# Mutating a nanobody against a bacterial lyase

A loop glycine marks this site on the target, a bacterial lactoylglutathione lyase-like lyase. With no side chain, it leaves its backbone open to approach, while a neighbouring helix offers aromatic, aliphatic and charged groups.

Target sequence: MENPSTLLVVHNLIVSRYFYVDILGLNIVEEHEDSLKLKSGSHNVFMFQGTMEATNYEHGYNSNSSLVLTVSNLDEKINELKSKGVVFVHKSPNENRWGRYAAFKDPSGIVNELMEFSPNK

Starting nanobody (VHH): QVQLQESGGGLVQAGGSLRLSCTYSGQTSGIFQMGWFRQAPGKERETVATIYLEGDITQYADAVKGRFTISRDNAKDTVYLEMNSLKPEDTAVYYCASFGRDSRGRYESNWGQGTQVTVSS

Backbone model:
């Protein structure tokens, strides 16, 4: 088992393309009528359009996985994304043993995170 | 360039309702998303609600979810914010904004001048 990828089932592929490519800055690797392959650095993100029922995400109620996007300056990136209409889950960043992070919603309601990792040591 | 004009602000009693309107004009073909934002005195501007024009996909801040509704009338090039069950905490200047790409493909945001909403107790 090597090099895991992320797969997202989204409500609307056109809107998710705008969000992940134009807002978040991910790169398009492949674009198809019903699917999209993006990358963030060396990490692949696959997207498929789902039905309304398959894309009814409710963070905090069900088990889920989140895409964690590494940033060099968390506060600066939060302000940038807020100015682009991105909805954040909490009023301020949280912290864990690996660093500072902020959760945000994509257009399908999927909750992902920006993370500024703590320096080693 | 996109021009935005807000209207519908005013004074209303707590528990009351108000509808804000934002008419957009100019070079509007590049708009992907619109939103309502608010700023109270001494506070940072915050997201209230957004709408992605493709599919009319809406998102709301937790503080207004269930009370406010963002919607769009394509025929009138207008985005609305229906505000119900208003609270004194909703007192702020409300701004309309549009997000998308200009004719050269560059990311562009445009902001209205704002409309005052005052909720009395």
């Amino acid at each position: 088992m090597e090099n895991p990828s992320t797969l997202l089932v989204v409500h609307n592929l056109i809107v998710s393309r705008y969000f992940y490519v134009d807002i978040l800055g991910l790169n398009i690797v492949e674009e198809h009528e019903d699917s999209l392959k993006l990358k963030s650095g060396s990490h692949n993100v696959f997207m498929f359009q789902g039905t309304m029922e398959a894309t009814n995400y409710e963070h905090g109620y069900n088990s889920n996985s989140s895409l964690v996007l590494t940033v060099s300056n968390l506060d600066e990136k939060i302000n940038e994304l807020k100015s682009k209409g991105v909805v954040f889950v909490h009023k301020s960043p949280n912290e864990n043993r690996w660093g500072r992070y902020a959760a945000f919603k994509d257009p399908s309601g999927i909750v992902n995170e920006l993370m500024e990792f703590s320096p080693n040591k | 360039q996109v021009q935005l004009q807000e209207s519908g602000g005013g004074l209303v009693q707590a528990g009351g309702s108000l509808r804000l309107s934002c008419t957009y004009s100019g070079q509007t073909s590049g708009i992907f998303q619109m939103g309502w934002f608010r700023q109270a005195p001494g506070k940072e501007r915050e997201t209230v609600a957004t709408i992605y024009l493709e599919g009319d996909i809406t998102q709301y801040a937790d503080a207004v979810k269930g009370r406010f509704t963002i919607s769009r009338d394509n025929a009138k090039d207008t985005v609305y914010l229906e505000m119900n069950s208003l609270k004194p905490e909703d007192t702020a200047v409300y701004y309309c904004a549009s997000f998308g790409r200009d004719s050269r493909g560059r990311y562009e945001s445009n902001w209205g001048q704002g409309t005052q909403v005052t909720v009395s107790s």

Every structure and outcome here is computed, with no measured affinity behind it. Numbering runs sequentially along each chain, not by an antibody scheme, and residues belong to the binder unless marked as the target's. Each step mutates the parent, the best design so far.

## Step 1: Thr50 to Tyr

Assuming Thr50 becomes Tyr, the complex is predicted to be less stable. In CDR2, Thr50 rests against target Gly85. The tyrosine keeps that contact and reaches target Val87, which exchanges Gln59 for Thr47 as a partner. The larger ring may disturb the fit along this loop.

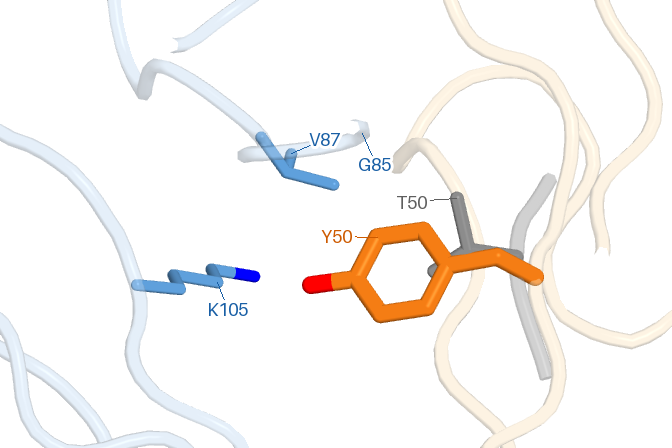
Thr50 to Tyr, with the old side chain gray, the new one orange, and target Gly85, Val87 and Lys105 blue. Here and below, any dashes link polar atoms that lie close in one sampled model; the description keeps to bonds found in a majority of the models.

## Step 2: Thr50 to Lys, Tyr52 to Ile, Phe99 to Asp

The variant assessed here carries Lys50, Ile52 and Asp99, and its predicted binding is far weaker. In the parent, Thr50 meets target Gly85, Tyr52 lies against target Val15, Tyr18 and Pro107, and Phe99 covers target Ser83 through Gly85. The variant cannot be placed reliably, and no single mutation can be blamed.

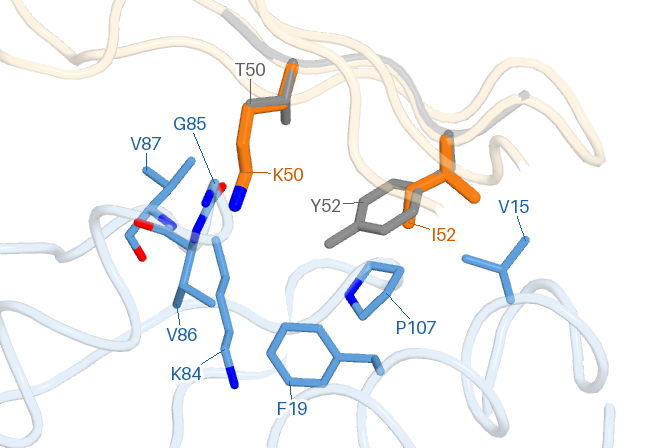
Tyr52 to Ile and Thr50 to Lys, laid onto the parent's pose near target Val15, Gly85 and Pro107.

## Step 3: Tyr52 to Trp

Following Tyr52 to Trp, the target is expected to be bound less well. This CDR2 residue retains target Val15, Tyr18 and Pro107 and adds target Phe19, while Ile57 loses target His11. The bulkier indole may gain its reach at a neighbour's expense.

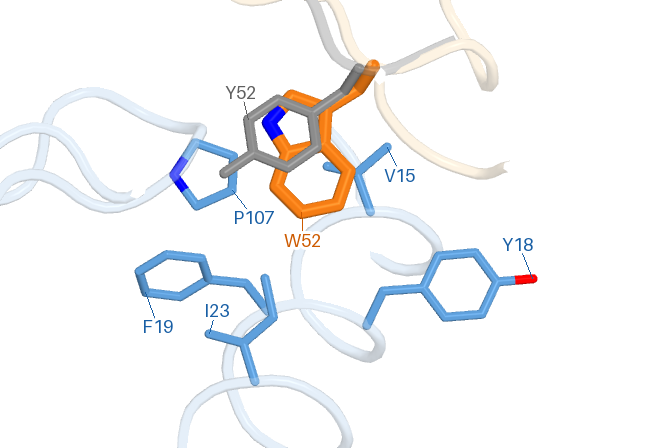
Tyr52 to Trp among target Val15, Tyr18, Phe19 and Pro107.

## Step 4: Thr50 to Asn

For the Thr50 to Asn variant, predicted affinity improves. Asparagine still sits against target Gly85 and now hydrogen bonds to its backbone. Gln33 also gains hydrogen bonds to target Tyr18 and the backbone of target Lys84. A small amide seems well matched to this accessible main chain, and Asn50 is carried forward.

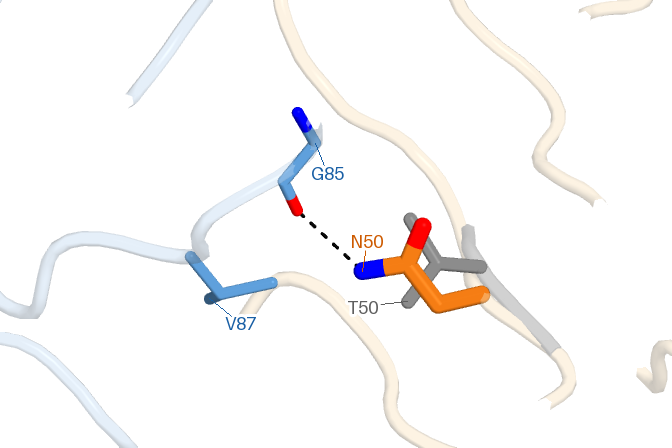
Thr50 to Asn beside target Gly85 and Val87.

## Step 5: Tyr52 to Arg

Per the model, Tyr52 to Arg probably impairs recognition severely. The ring that lay against target Val15, Tyr18 and Pro107 is gone, and no dependable binding geometry emerges. A flexible, charged side chain plausibly suits this largely nonpolar patch poorly.

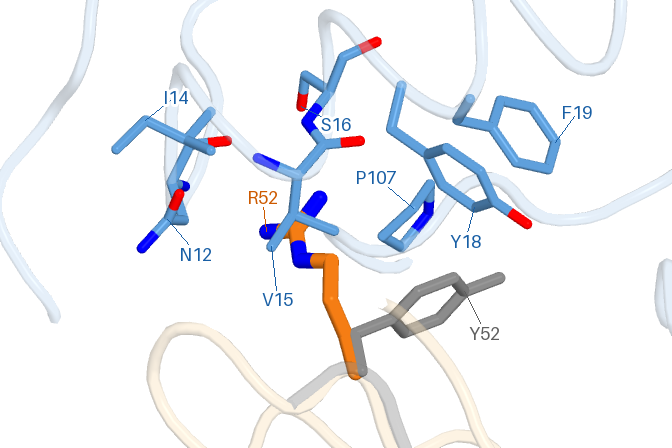
Tyr52 to Arg, laid onto the parent's pose near target Val15, Tyr18 and Pro107.

## Step 6: Gln33 to Lys

If the binder acquires Gln33 to Lys, the modelled complex is more stable. This CDR1 position keeps its hydrogen bond to the backbone of target Lys84 but lets go of target Tyr18, as do Tyr52 and Tyr107. Phe32 meanwhile gains target Asp22 and Ile23. The benefit may come from that seating, or from placing a positive charge by the carbonyls at a helix end. Lys33 joins the parent.

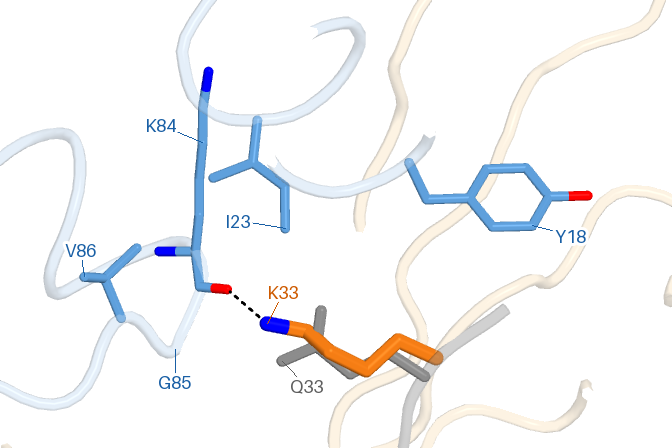
Gln33 to Lys with target Tyr18, Ile23, Lys84 and Gly85.

## Step 7: Glu54 to Tyr

Here the Glu54 to Tyr variant is assessed, and its computed binding is much weaker. Glu54, in CDR2, lies along target Ile14 and Val15, whereas tyrosine touches only the former. Tyr107 loses target Asp22, and Arg101 is no longer near target Arg17. These modest changes do not fully explain so large a drop.

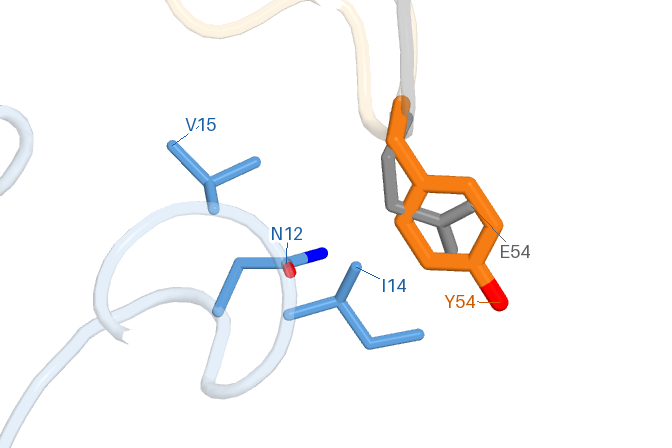
Glu54 to Tyr beside target Asn12, Ile14 and Val15.

## Step 8: Ile57 to Val, Tyr107 to Phe, Glu108 to Thr

Following the change to Val57, Phe107 and Thr108, the target is predicted to be bound better. In CDR2, Val57 keeps target Asn12 and Val15 but loses target His11, and Gln59 leaves target Val87. In CDR3, Phe107 meets target Asp22 and Lys84 as tyrosine did, while position 108 has no lasting contact before or after. The contacts neither explain the gain nor single out a mutation. All three are carried forward.

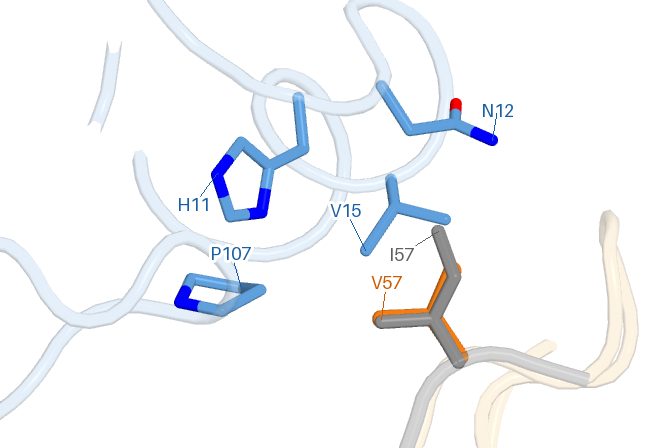
Ile57 to Val near target His11, Asn12 and Val15.

## Step 9: Phe32 to Gly, Glu54 to Asp, Arg101 to Lys

For the variant with Gly32, Asp54 and Lys101, predicted affinity declines sharply. Phe32 in CDR1 spans target Tyr18, Asp22 and Ile23, but glycine only grazes the tyrosine. The shorter Asp54 loses target Val15, while Lys101 preserves the salt bridge to target Asp22. Lost packing is a likely cause, though the effects are not separated.

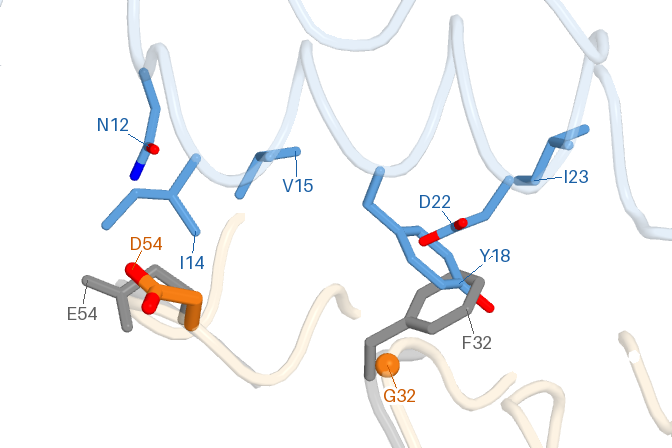
Glu54 to Asp and Phe32 to Gly with target Ile14, Val15, Tyr18, Asp22 and Ile23.

## Step 10: Phe32 to Leu

The model suggests that Phe32 to Leu greatly impairs recognition. Leucine holds target Tyr18 but misses target Asp22 and Ile23. Tyr52 regains target Tyr18, and Gln59 shifts from target Pro107 to target Val87. Hydrophobicity alone appears insufficient without the ring's reach.

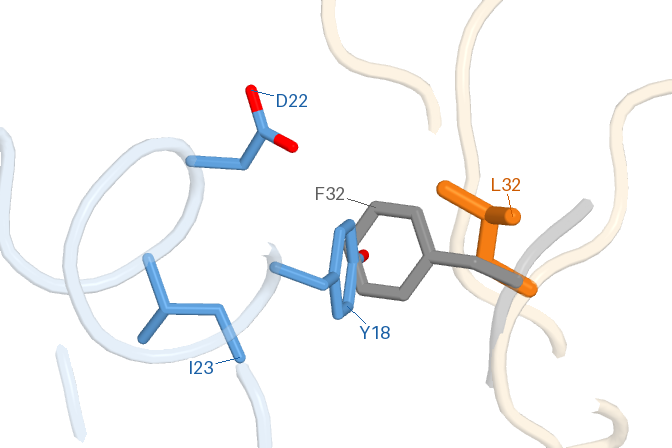
Phe32 to Leu beside target Tyr18, Asp22 and Ile23.

## Step 11: Arg101 to Ile

Assuming Arg101 becomes Ile, the complex is expected to be about as stable as before. This CDR3 position still leans on target Asp22, losing both the salt bridge to it and the like-charge approach to target Arg17. The attraction and repulsion may roughly cancel. The parent keeps Arg101.

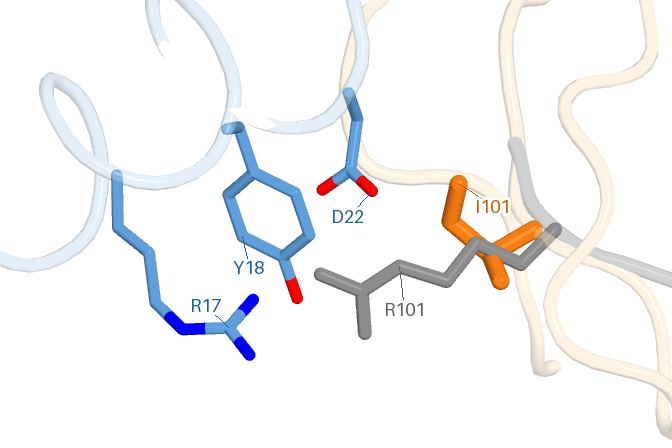
Arg101 to Ile near target Arg17, Tyr18 and Asp22.

## Step 12: Asn50 to His

This step assesses Asn50 to His, and predicted binding is weaker than the parent's. Histidine touches target Gly85 without the backbone hydrogen bond, and framework Thr47 loses that glycine. As with tyrosine, a ring seems to fit here less well than a compact polar group.

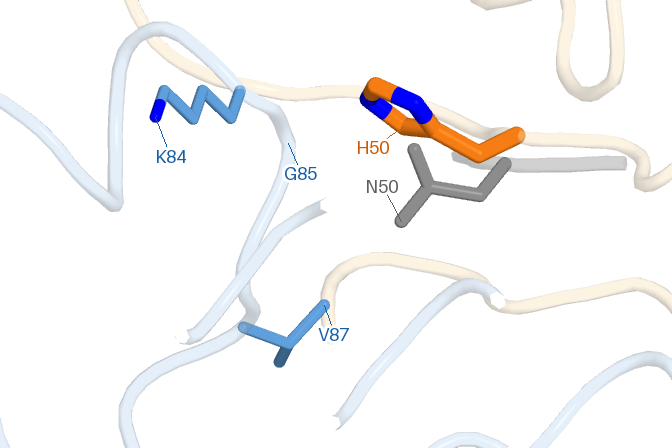
Asn50 to His beside target Lys84, Gly85 and Val87.

## Step 13: Phe32 to Tyr, Tyr52 to Ala, Val57 to Ile

With Tyr32, Ala52 and Ile57 in place, the target is expected to be bound far worse. The parent's residues cover the target helix from Val15 to Ile23, but the variant has no trustworthy placement to compare. Removing the ring at 52 is a reasonable suspect, though it is not tested alone.

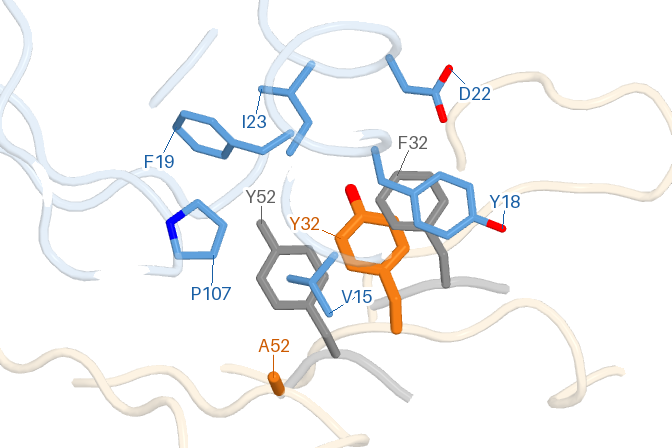
Phe32 to Tyr and Tyr52 to Ala with target Val15, Tyr18, Ile23 and Pro107.

## Step 14: Val57 to Asn

For the Val57 to Asn variant, computed affinity declines. Asparagine keeps target Val15 but loses target Asn12, and Gln59 again trades target Pro107 for target Val87. A polar amide probably packs here less well than a branched hydrocarbon.

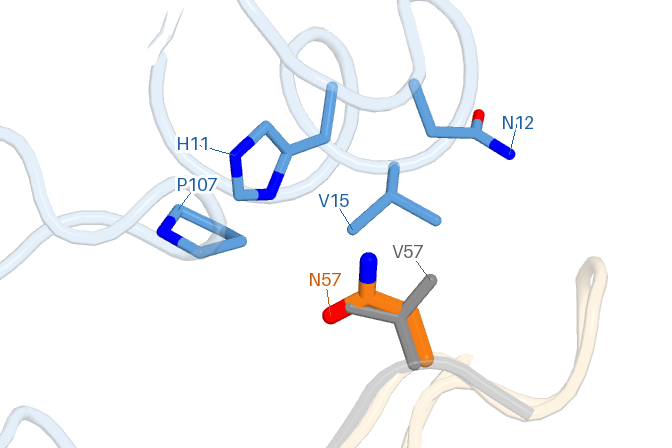
Val57 to Asn near target Asn12, Val15 and Pro107.

## Step 15: Phe99 to Asp

Per the model, Phe99 to Asp probably weakens recognition a great deal. The CDR3 ring rests on target Lys84, which aspartate scarcely reaches, and a new contact between Lys33 and target Ile23 does not compensate. Covering the target lysine appears to matter more than offering it an opposite charge on a short side chain.

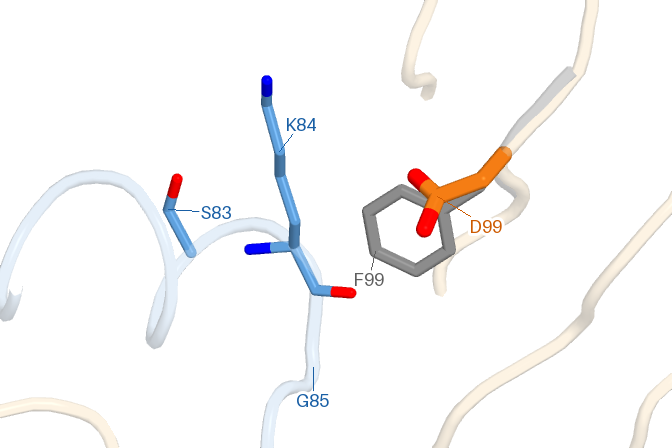
Phe99 to Asp beside target Ser83, Lys84 and Gly85.

## Step 16: Lys33 to Arg, Tyr52 to Phe, Phe107 to Tyr

If the binder takes on Arg33, Phe52 and Tyr107, the predicted complex is far less stable. In the parent, these positions engage target Val15, Asp22, Lys84 and Pro107. Each mutation is conservative, yet together they leave the binding geometry unresolved, so contacts cannot identify the cause.

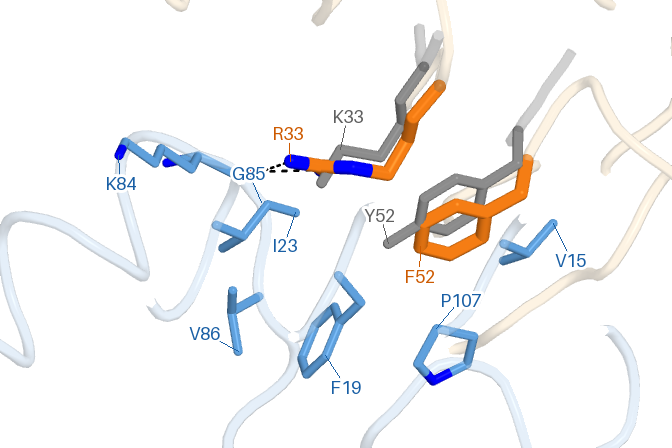
Tyr52 to Phe and Lys33 to Arg with target Val15, Lys84 and Pro107.

## Step 17: Phe32 to Trp, Phe99 to Tyr, Arg101 to Trp

The variant under assessment has Trp32, Tyr99 and Trp101, and its modelled binding is much weaker. Trp32 swaps target Asp22 for target Phe19, and Tyr99 stays on target Lys84. Trp101 touches target Tyr18 and Asp22 without a salt bridge. Val57 loses target Asn12 and Val15, suggesting that the combined bulk lifts part of CDR2 away.

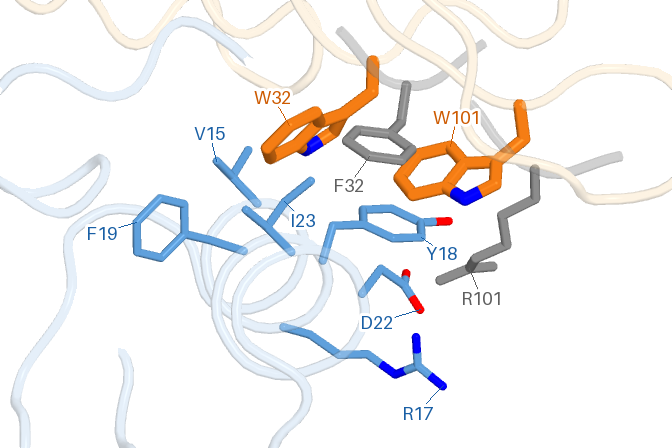
Phe32 to Trp and Arg101 to Trp among target Tyr18, Phe19, Asp22 and Ile23.

## Step 18: Tyr52 to Arg

Following Tyr52 to Arg in the current parent, the target is predicted to be bound far worse. Tyrosine contacts target Val15 and Pro107, whereas the arginine variant again finds no reliable arrangement. The intervening gains do not appear to make this charge tolerable.

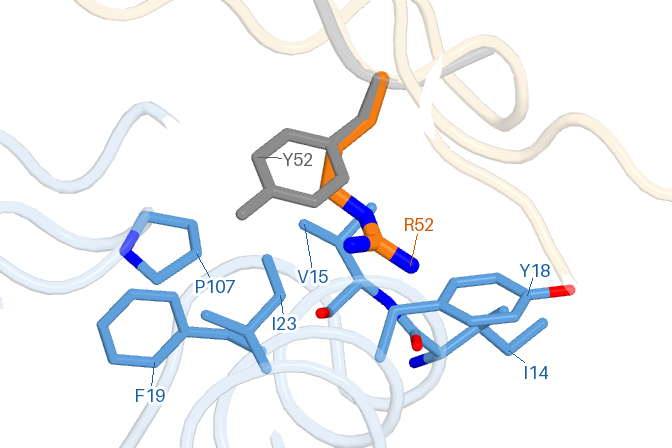
Tyr52 to Arg, laid onto the parent's pose near target Val15, Phe19 and Pro107.

## The resulting design

Best design overall: QVQLQESGGGLVQAGGSLRLSCTYSGQTSGIFKMGWFRQAPGKERETVANIYLEGDVTQYADAVKGRFTISRDNAKDTVYLEMNSLKPEDTAVYYCASFGRDSRGRFTSNWGQGTQVTVSS

It carries Gln33 to Lys, Thr50 to Asn, Ile57 to Val, Tyr107 to Phe and Glu108 to Thr. Its interface is confidently modelled, and its predicted binding is far better than the starting nanobody's.

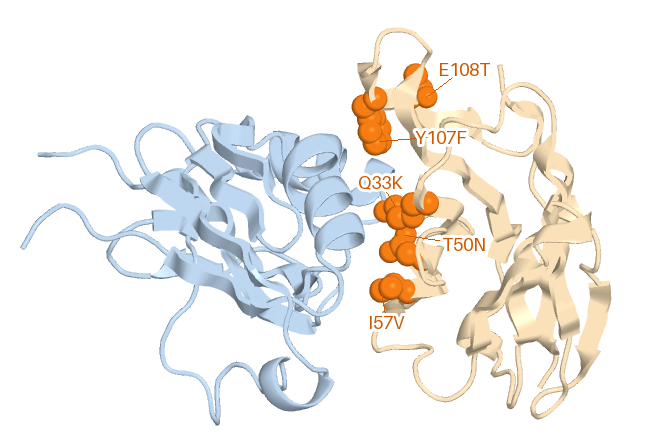
The whole complex, with the target pale blue, the binder pale orange and the mutated side chains as orange spheres.

## What this target wants

Around target Lys84 and Gly85, the predictions favor hydrogen-bond donors to the backbone, Lys33 and a compact Asn50, with Phe99 and Phe107 covering the target lysine. On the helix, they favor Phe32 across target Tyr18, Asp22 and Ile23, and Tyr52 between target Val15 and Pro107. Glu54 and a branched nonpolar residue at 57 complete the packing around target Val15. Position 101 accepts isoleucine, so its salt bridge looks dispensable.

The predictions disfavor rings at 50, leucine at 32, arginine or tryptophan at 52, tyrosine at 54, asparagine at 57 and aspartate at 99. Larger aromatics often reach new target residues, but no variant carrying them is predicted to bind better.